Student: Which surface does this nanobody cover on its target, translation initiation factor IF-1 from Limisphaerales?

The target sequence is MPGRGQWTVDAEVIACLAPGVYRARLANGHELVAFVRGRARMNAPAWQPGDHVQVVLSAYDLSSGQIVWNQESKAL

The starting nanobody is QVQLQESGGGLVQPGGSLRLSCAASGDISSILLMGWYRQSPGKQRELVATIYNDGNTNHVYSVKGRFTISRENAKNAWYLQMNSLKPEDTGVYYCHALDRDIDHSWGQGTQVTVSS

Predicted complex (target, then binder):
């Protein structure tokens, strides 16, 4: 669960490892696993290599981070 | 859930070689990547190498050209071939897996000691 001491960074999608789970790379060259948490995968876009995503990182785990994106209202 | 068991550690002279093995059991089809980490005396655990389920590998600078991570699909086993070993490579080596649910699994570790 995200908490205090987290920050959001831009990451480039390099490859899809599984539905909602991507190998991604930060501007400084650091690679990590960018993921959509299980339940949210149903509404998530299918990002392609070269796409950019916003990823929440914490000091406790720099090897992976949760993707955040603007979700449309379900009424749409 | 996966269970991981390392083997292949030991005492070796500088310049020597070791091959670490990691056997995986459980829900192996869910594994997205495997990695090797090490912890040297007095230091934090650090990543050494990663192999992804698409076959791509990544090695940290200090071991590039000397260590090679690989996978043997028929045996559900992963390896770290360590060549040209140096005293600074001494530490406990851990096998690591990340699955599709973003659950981390760790082995218990295997000791590698590089000394005359």
């Amino acid at each position: 669960m995200p908490g205090r001491g987290q920050w959001t960074v831009d990451a480039e999608v390099i490859a899809c490892l599984a539905p909602g789970v991507y190998r991604a790379r930060l501007a400084n060259g650091h690679e990590l696993v960018a993921f959509v948490r299980g339940r949210a995968r149903m509404n998530a876009p299918a990002w392609q290599p070269g796409d950019h995503v916003q990823v929440v990182l914490s000091a406790y785990d720099l090897s992976s981070g949760q993707i955040v994106w603007n979700q449309e209202s379900k009424a749409l | 859930q996966v269970q991981l068991q390392e083997s292949g550690g030991g005492l070796v002279q500088p310049g020597g070689s070791l091959r670490l093995s990691c056997a995986a059991s459980g829900d192996i089809s869910s594994i997205l990547l495997m990695g090797w980490y090490r912890q040297s005396p007095g230091k934090q655990r650090e990543l050494v190498a990663t192999i992804y389920n698409d076959g791509n590998t990544n090695h940290v600078y200090s071991v590039k050209g000397r260590f090679t991570i690989s996978r043997e699909n028929a045996k559900n086993a992963w390896y770290l071939q360590m060549n040209s070993l140096k005293p600074e490579d001494t530490g406990v080596y851990y096998c690591h897996a990340l699955d599709r649910d973003i659950d981390h699994s760790w082995g218990q570790g295997t000791q590698v000691t590089v000394s005359s």

Tutor: Mostly a face of beta strands, where the target's nonpolar L17, A18, V21, V33 and F35 lie near its charged R23 and E31. R41 sits in a helix and D61 in a loop. Numbering runs sequentially along each chain, without an antibody scheme. All structures and outcomes here are computed predictions, not measurements.

Student: What does N58→T in CDR2 do?

Tutor: Predicted binding is about unchanged. Either side chain only grazes the target's E31, and although some contacts shift elsewhere, the starting design remains the baseline.

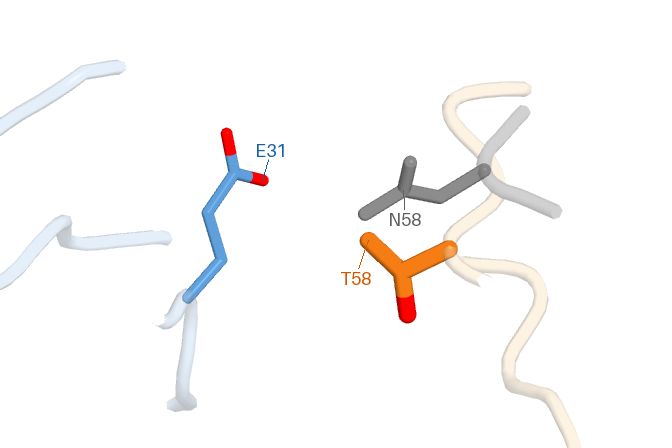
N58→T beside the target's E31, with the old side chain gray, the new one orange and target residues blue. These views use one predicted model apiece and draw its polar contacts as dashes; some don't hold up in repeat predictions, and the text doesn't count them.

Student: And L98→F in CDR3?

Tutor: It is an equally good predicted binder, more or less. The ring rests on the target's V33 as leucine does, so either nonpolar shape seems acceptable. L98 stays.

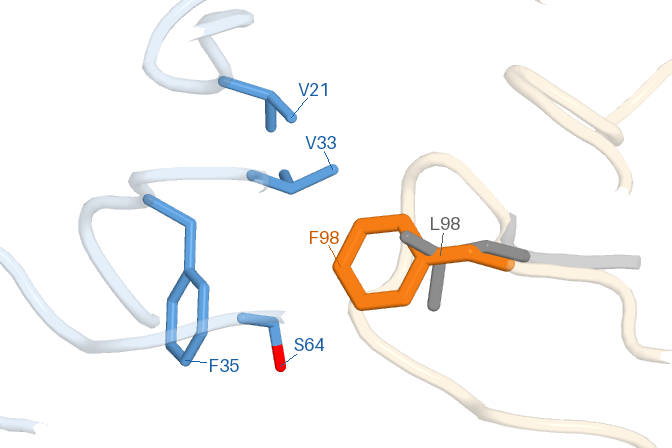
L98→F with the target's V21, V33, F35 and S64.

Student: How does Y52→I in CDR2 fare?

Tutor: It is a poorer predicted binder. Tyrosine lies against the target's L17 and R23, whereas the isoleucine variant cannot be placed reliably. A short, branched side chain may be unable to replace a broad ring.

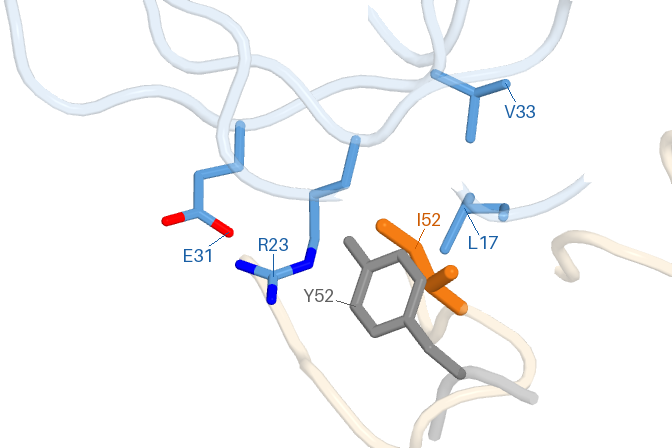
Y52→I with the target's L17, R23, E31 and V33.

Student: What about R100→L in CDR3?

Tutor: This gives a better predicted binder and becomes the baseline. The backbone hydrogen bond to the target's R41 persists. The binder's N53 and D54 gain contact with the target's L17, and its H104 bonds to D61, though its I102 leaves V21. Shedding a positive charge near the target's arginine may help.

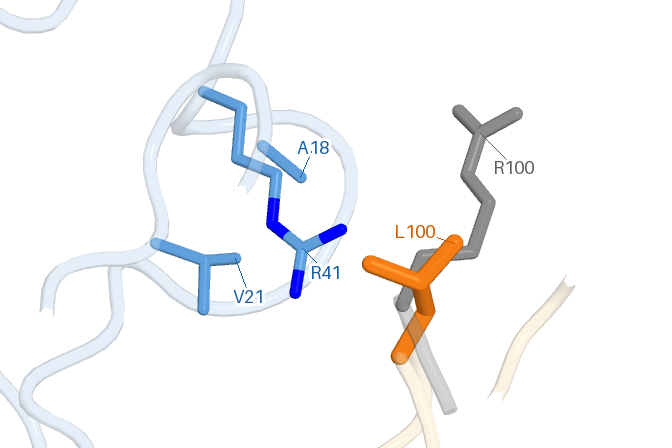
R100→L with the target's A18, V21 and R41.

Student: Suppose the next step is L100→F.

Tutor: The result is a poorer predicted binder. Leucine allows the backbone bond to the target's R41, but phenylalanine yields no dependable pose. Being uncharged is evidently not enough, and the ring may be too bulky.

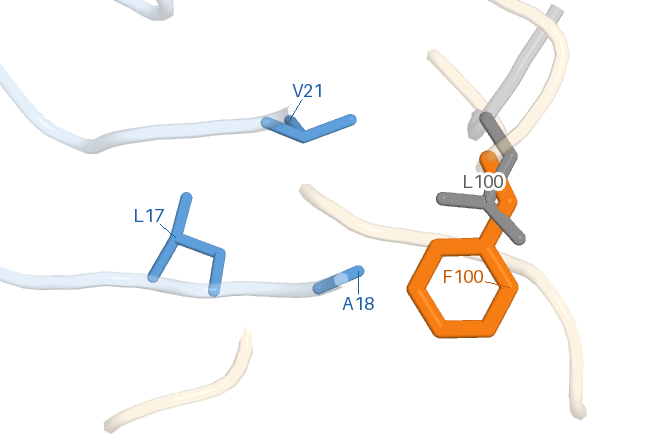
L100→F with the target's L17, A18 and V21.

Student: What happens with I102→L, also in CDR3?

Tutor: It is a far poorer predicted binder. Isoleucine sits against the target's F35, and with leucine the binding arrangement becomes uncertain. The two are isomers, so the position of the branch probably matters.

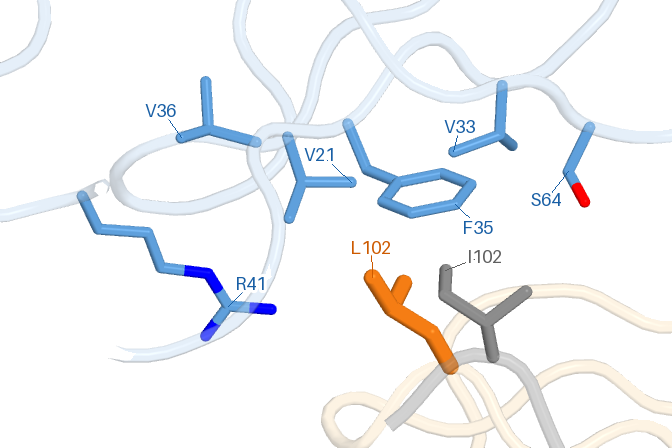
I102→L amid the target's V21, V33, F35 and R41.

Student: And L33→G in CDR1?

Tutor: That makes a much poorer predicted binder, with no trustworthy pose. The binder's L33 leans on the target's V33. Glycine removes that side chain and may also loosen the loop.

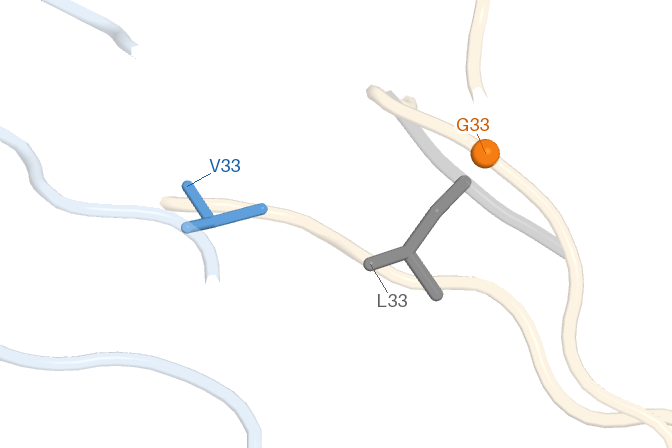
L33→G, laid onto the earlier design's pose, with the target's V33.

Student: What does Y52→F do?

Tutor: It produces a better predicted binder, and we carry it forward. In the baseline, tyrosine touches the target's R23, while phenylalanine also reaches its E31, L32 and V33. The binder's own L32 gains contact with V33 too. Without the hydroxyl, the ring seems to settle more fully against the strand.

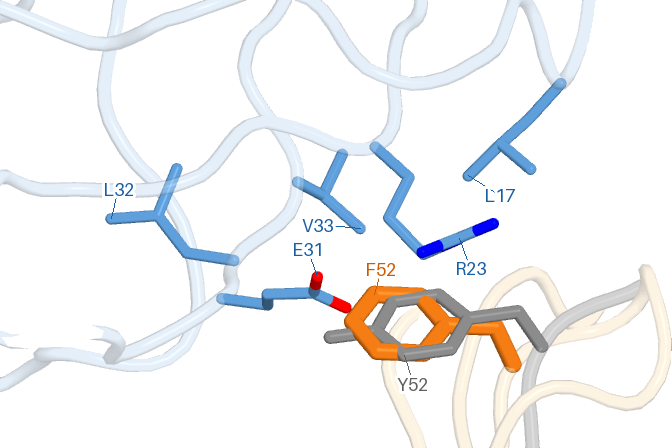
Y52→F with the target's L17, R23, E31, L32 and V33.

Student: How about D54→F in CDR2?

Tutor: This is a far poorer predicted binder. Aspartate touches the target's L17 and forms a salt bridge with R23. Phenylalanine touches both but cannot pair with the charge. The pose shifts, the binder's F52 and N56 lose R23, and its N58 loses a hydrogen bond to E31. The salt bridge plausibly anchors the loop.

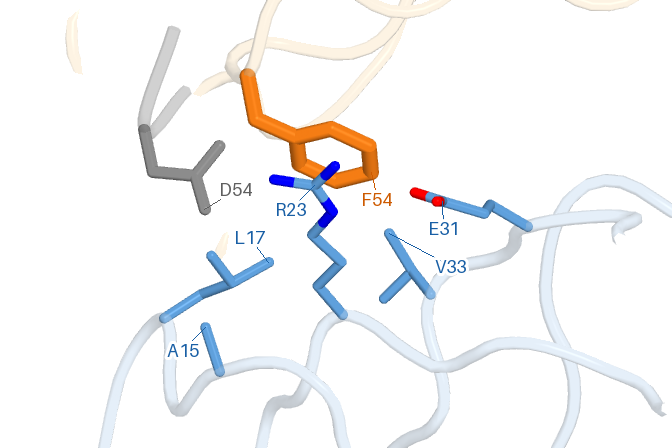
D54→F with the target's A15, L17, R23, E31 and V33.

Student: What does N58→T do on the present baseline?

Tutor: Here it gives a far better predicted binder and is kept. Asparagine hydrogen bonds to the target's E31, while threonine nestles against that residue and the binder's N56 takes up the bonding. This mutation was neutral before L100 and F52 were present, so its value appears to depend on the surrounding design.

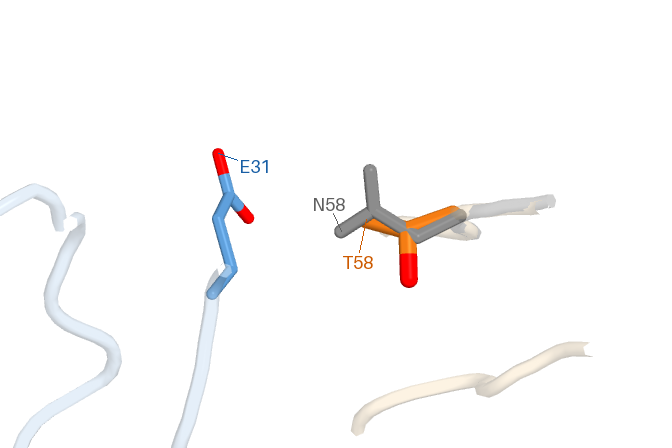
N58→T on the current baseline, beside the target's E31.

Student: What comes of L33→Q?

Tutor: A poorer predicted binder. In this baseline leucine rests on the target's S63, whereas glutamine only brushes S63 and V33. A flexible polar side chain seems to fill the space less well.

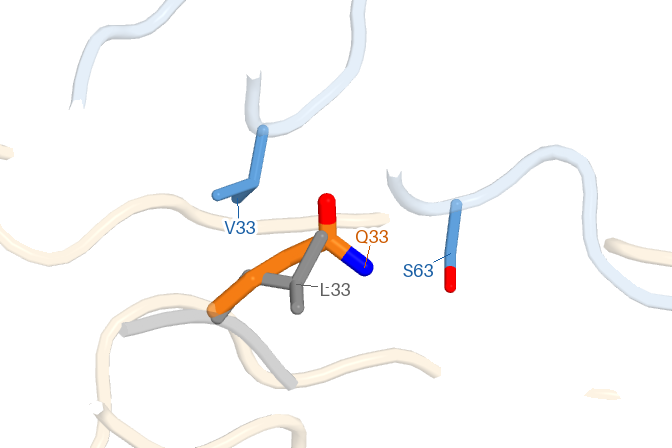
L33→Q with the target's V33 and S63.

Student: And L98→K?

Tutor: The variant is a much poorer predicted binder. Lysine gains a salt bridge to the target's D61 and hydrogen bonds to S63 and S64, but gives up the contact with V33 that both leucine and phenylalanine make. The new bonds probably fail to repay that loss and the cost of taking a charge out of water.

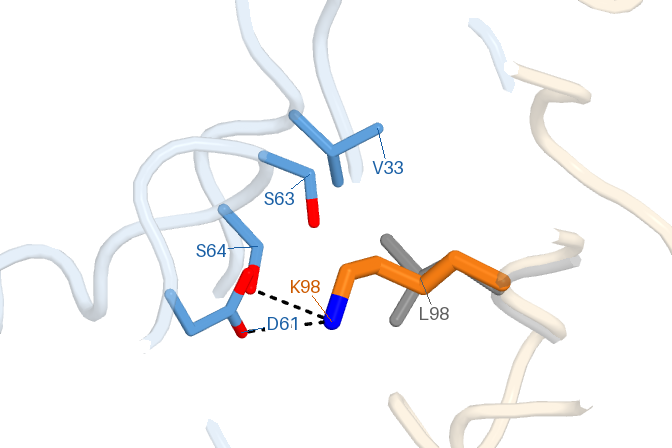
L98→K with the target's V33, D61, S63 and S64.

Student: Where does N53→V in CDR2 leave us?

Tutor: With a comparable predicted binder, so N53 stays. Both side chains touch the target's L17, and polarity seems to matter little here.

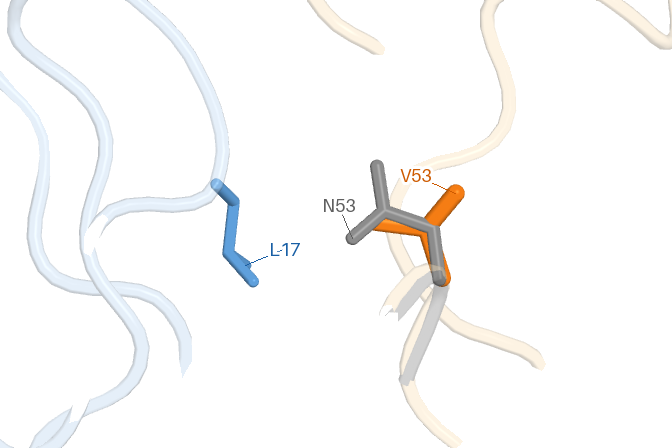
N53→V beside the target's L17.

Student: What about L33→Y?

Tutor: It is a poorer predicted binder. Tyrosine keeps leucine's contact with the target's S63 and adds V33, but the binder's L32 loses V33, and its D54 no longer lies snugly against R23. The larger ring may disturb the fit elsewhere.

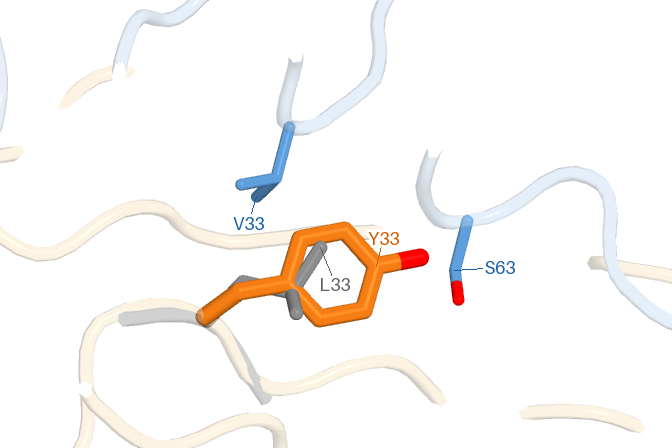
L33→Y with the target's V33 and S63.

Student: How does F52→L turn out?

Tutor: It leaves a far poorer predicted binder. Phenylalanine spans the target's R23, E31, L32 and V33, while the leucine variant has no reliable placement. Together with isoleucine, this suggests the site needs a flat aromatic ring, beyond mere hydrophobicity.

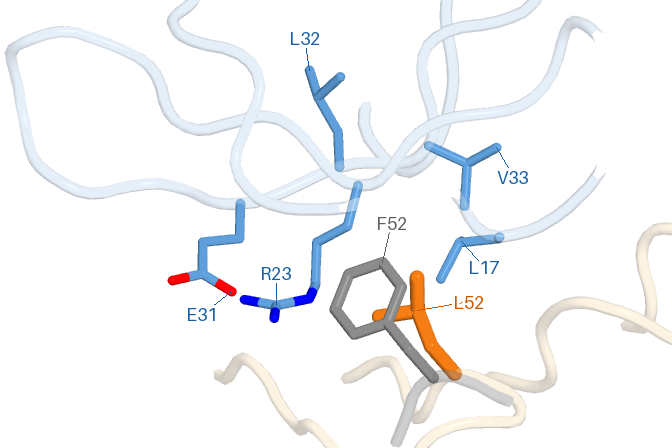
F52→L with the target's L17, R23, E31, L32 and V33.

Student: And L100→E?

Tutor: Glutamate makes a poorer predicted binder. The backbone bond to the target's R41 survives, but no salt bridge appears, and the binder's D54 loses its close fit against R23. With arginine, glutamate and phenylalanine all behind leucine, a medium-sized nonpolar side chain seems preferred, though the contacts do not show why.

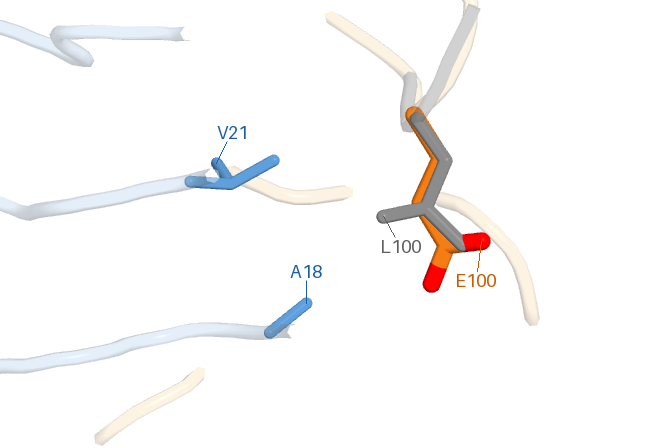
L100→E with the target's A18 and V21.

Student: What happens with F52→Y?

Tutor: This is a far poorer predicted binder. Tyrosine still touches the target's R23 and V33, but trades the ring's close contact with the target's E31 and L32 for hydrogen bonds to their backbone. Those bonds apparently do not make up for tucking in a hydroxyl, consistent with the earlier step in the opposite direction.

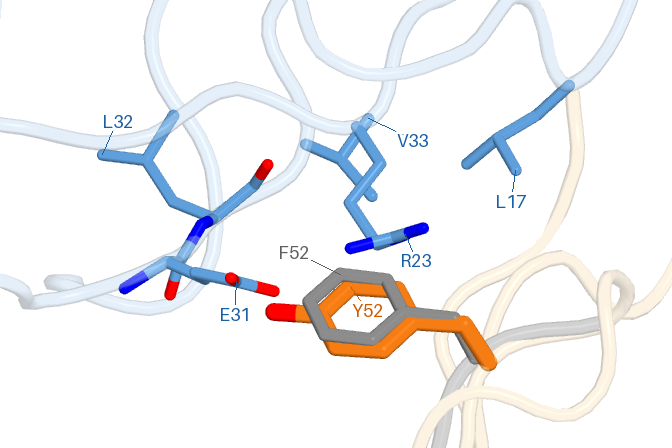
F52→Y with the target's L17, R23, E31, L32 and V33.

Student: And D54→E?

Tutor: It is a poorer predicted binder. Glutamate keeps the salt bridge to the target's R23 but loses aspartate's close fit against L17 and R23. The binder's L32, N53 and N56 also lose contact with V21, L17 and R23, respectively. The extra methylene may hold the loop too far out.

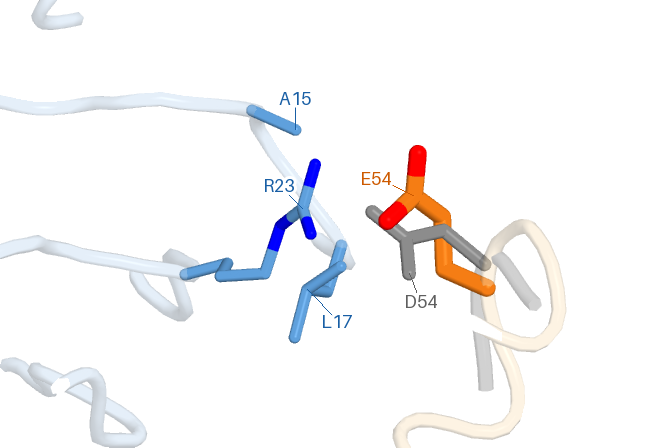
D54→E with the target's A15, L17 and R23.

Student: Which design is best overall?

Tutor: The one carrying Y52→F + N58→T + R100→L. It is a far better predicted binder than the start, and its interface is modelled with confidence.

Its sequence is QVQLQESGGGLVQPGGSLRLSCAASGDISSILLMGWYRQSPGKQRELVATIFNDGNTTHVYSVKGRFTISRENAKNAWYLQMNSLKPEDTGVYYCHALDLDIDHSWGQGTQVTVSS

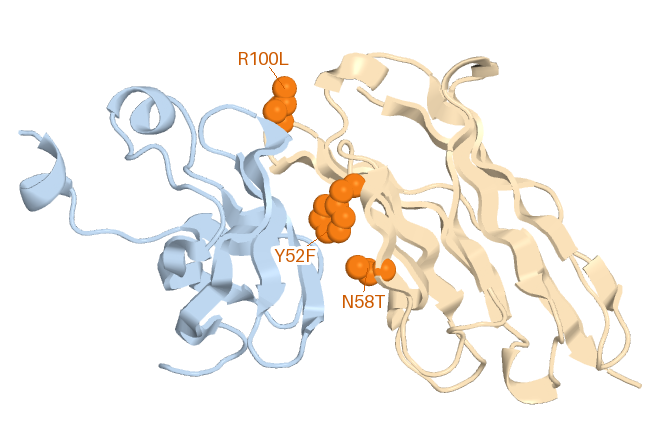
The final complex, with the target pale blue, the binder pale orange and side chains that differ from the start as orange spheres.

Student: So what does this target want from a binder?

Tutor: The predictions favor a close fit against its strands, led by CDR2. Binder position 52 wants an aromatic ring without a hydroxyl, lying across the target's R23, E31, L32 and V33. Position 54 wants a short acid paired with R23. In that setting, threonine suits 58, resting on E31 while the binder's N56 hydrogen bonds to it. Position 53 accepts asparagine or valine.

In the other loops, they favor leucine at binder positions 33 and 100, leucine or phenylalanine at 98 against the target's V33, and isoleucine at 102 against F35. They argue against charges at 98 and 100, rings at 33, 54 and 100, aliphatic side chains at 52, and glycine or glutamine at 33. Even small changes of shape at 54 and 102 are disfavored, as is trading a snug nonpolar contact at 52 or 98 for extra polar bonds.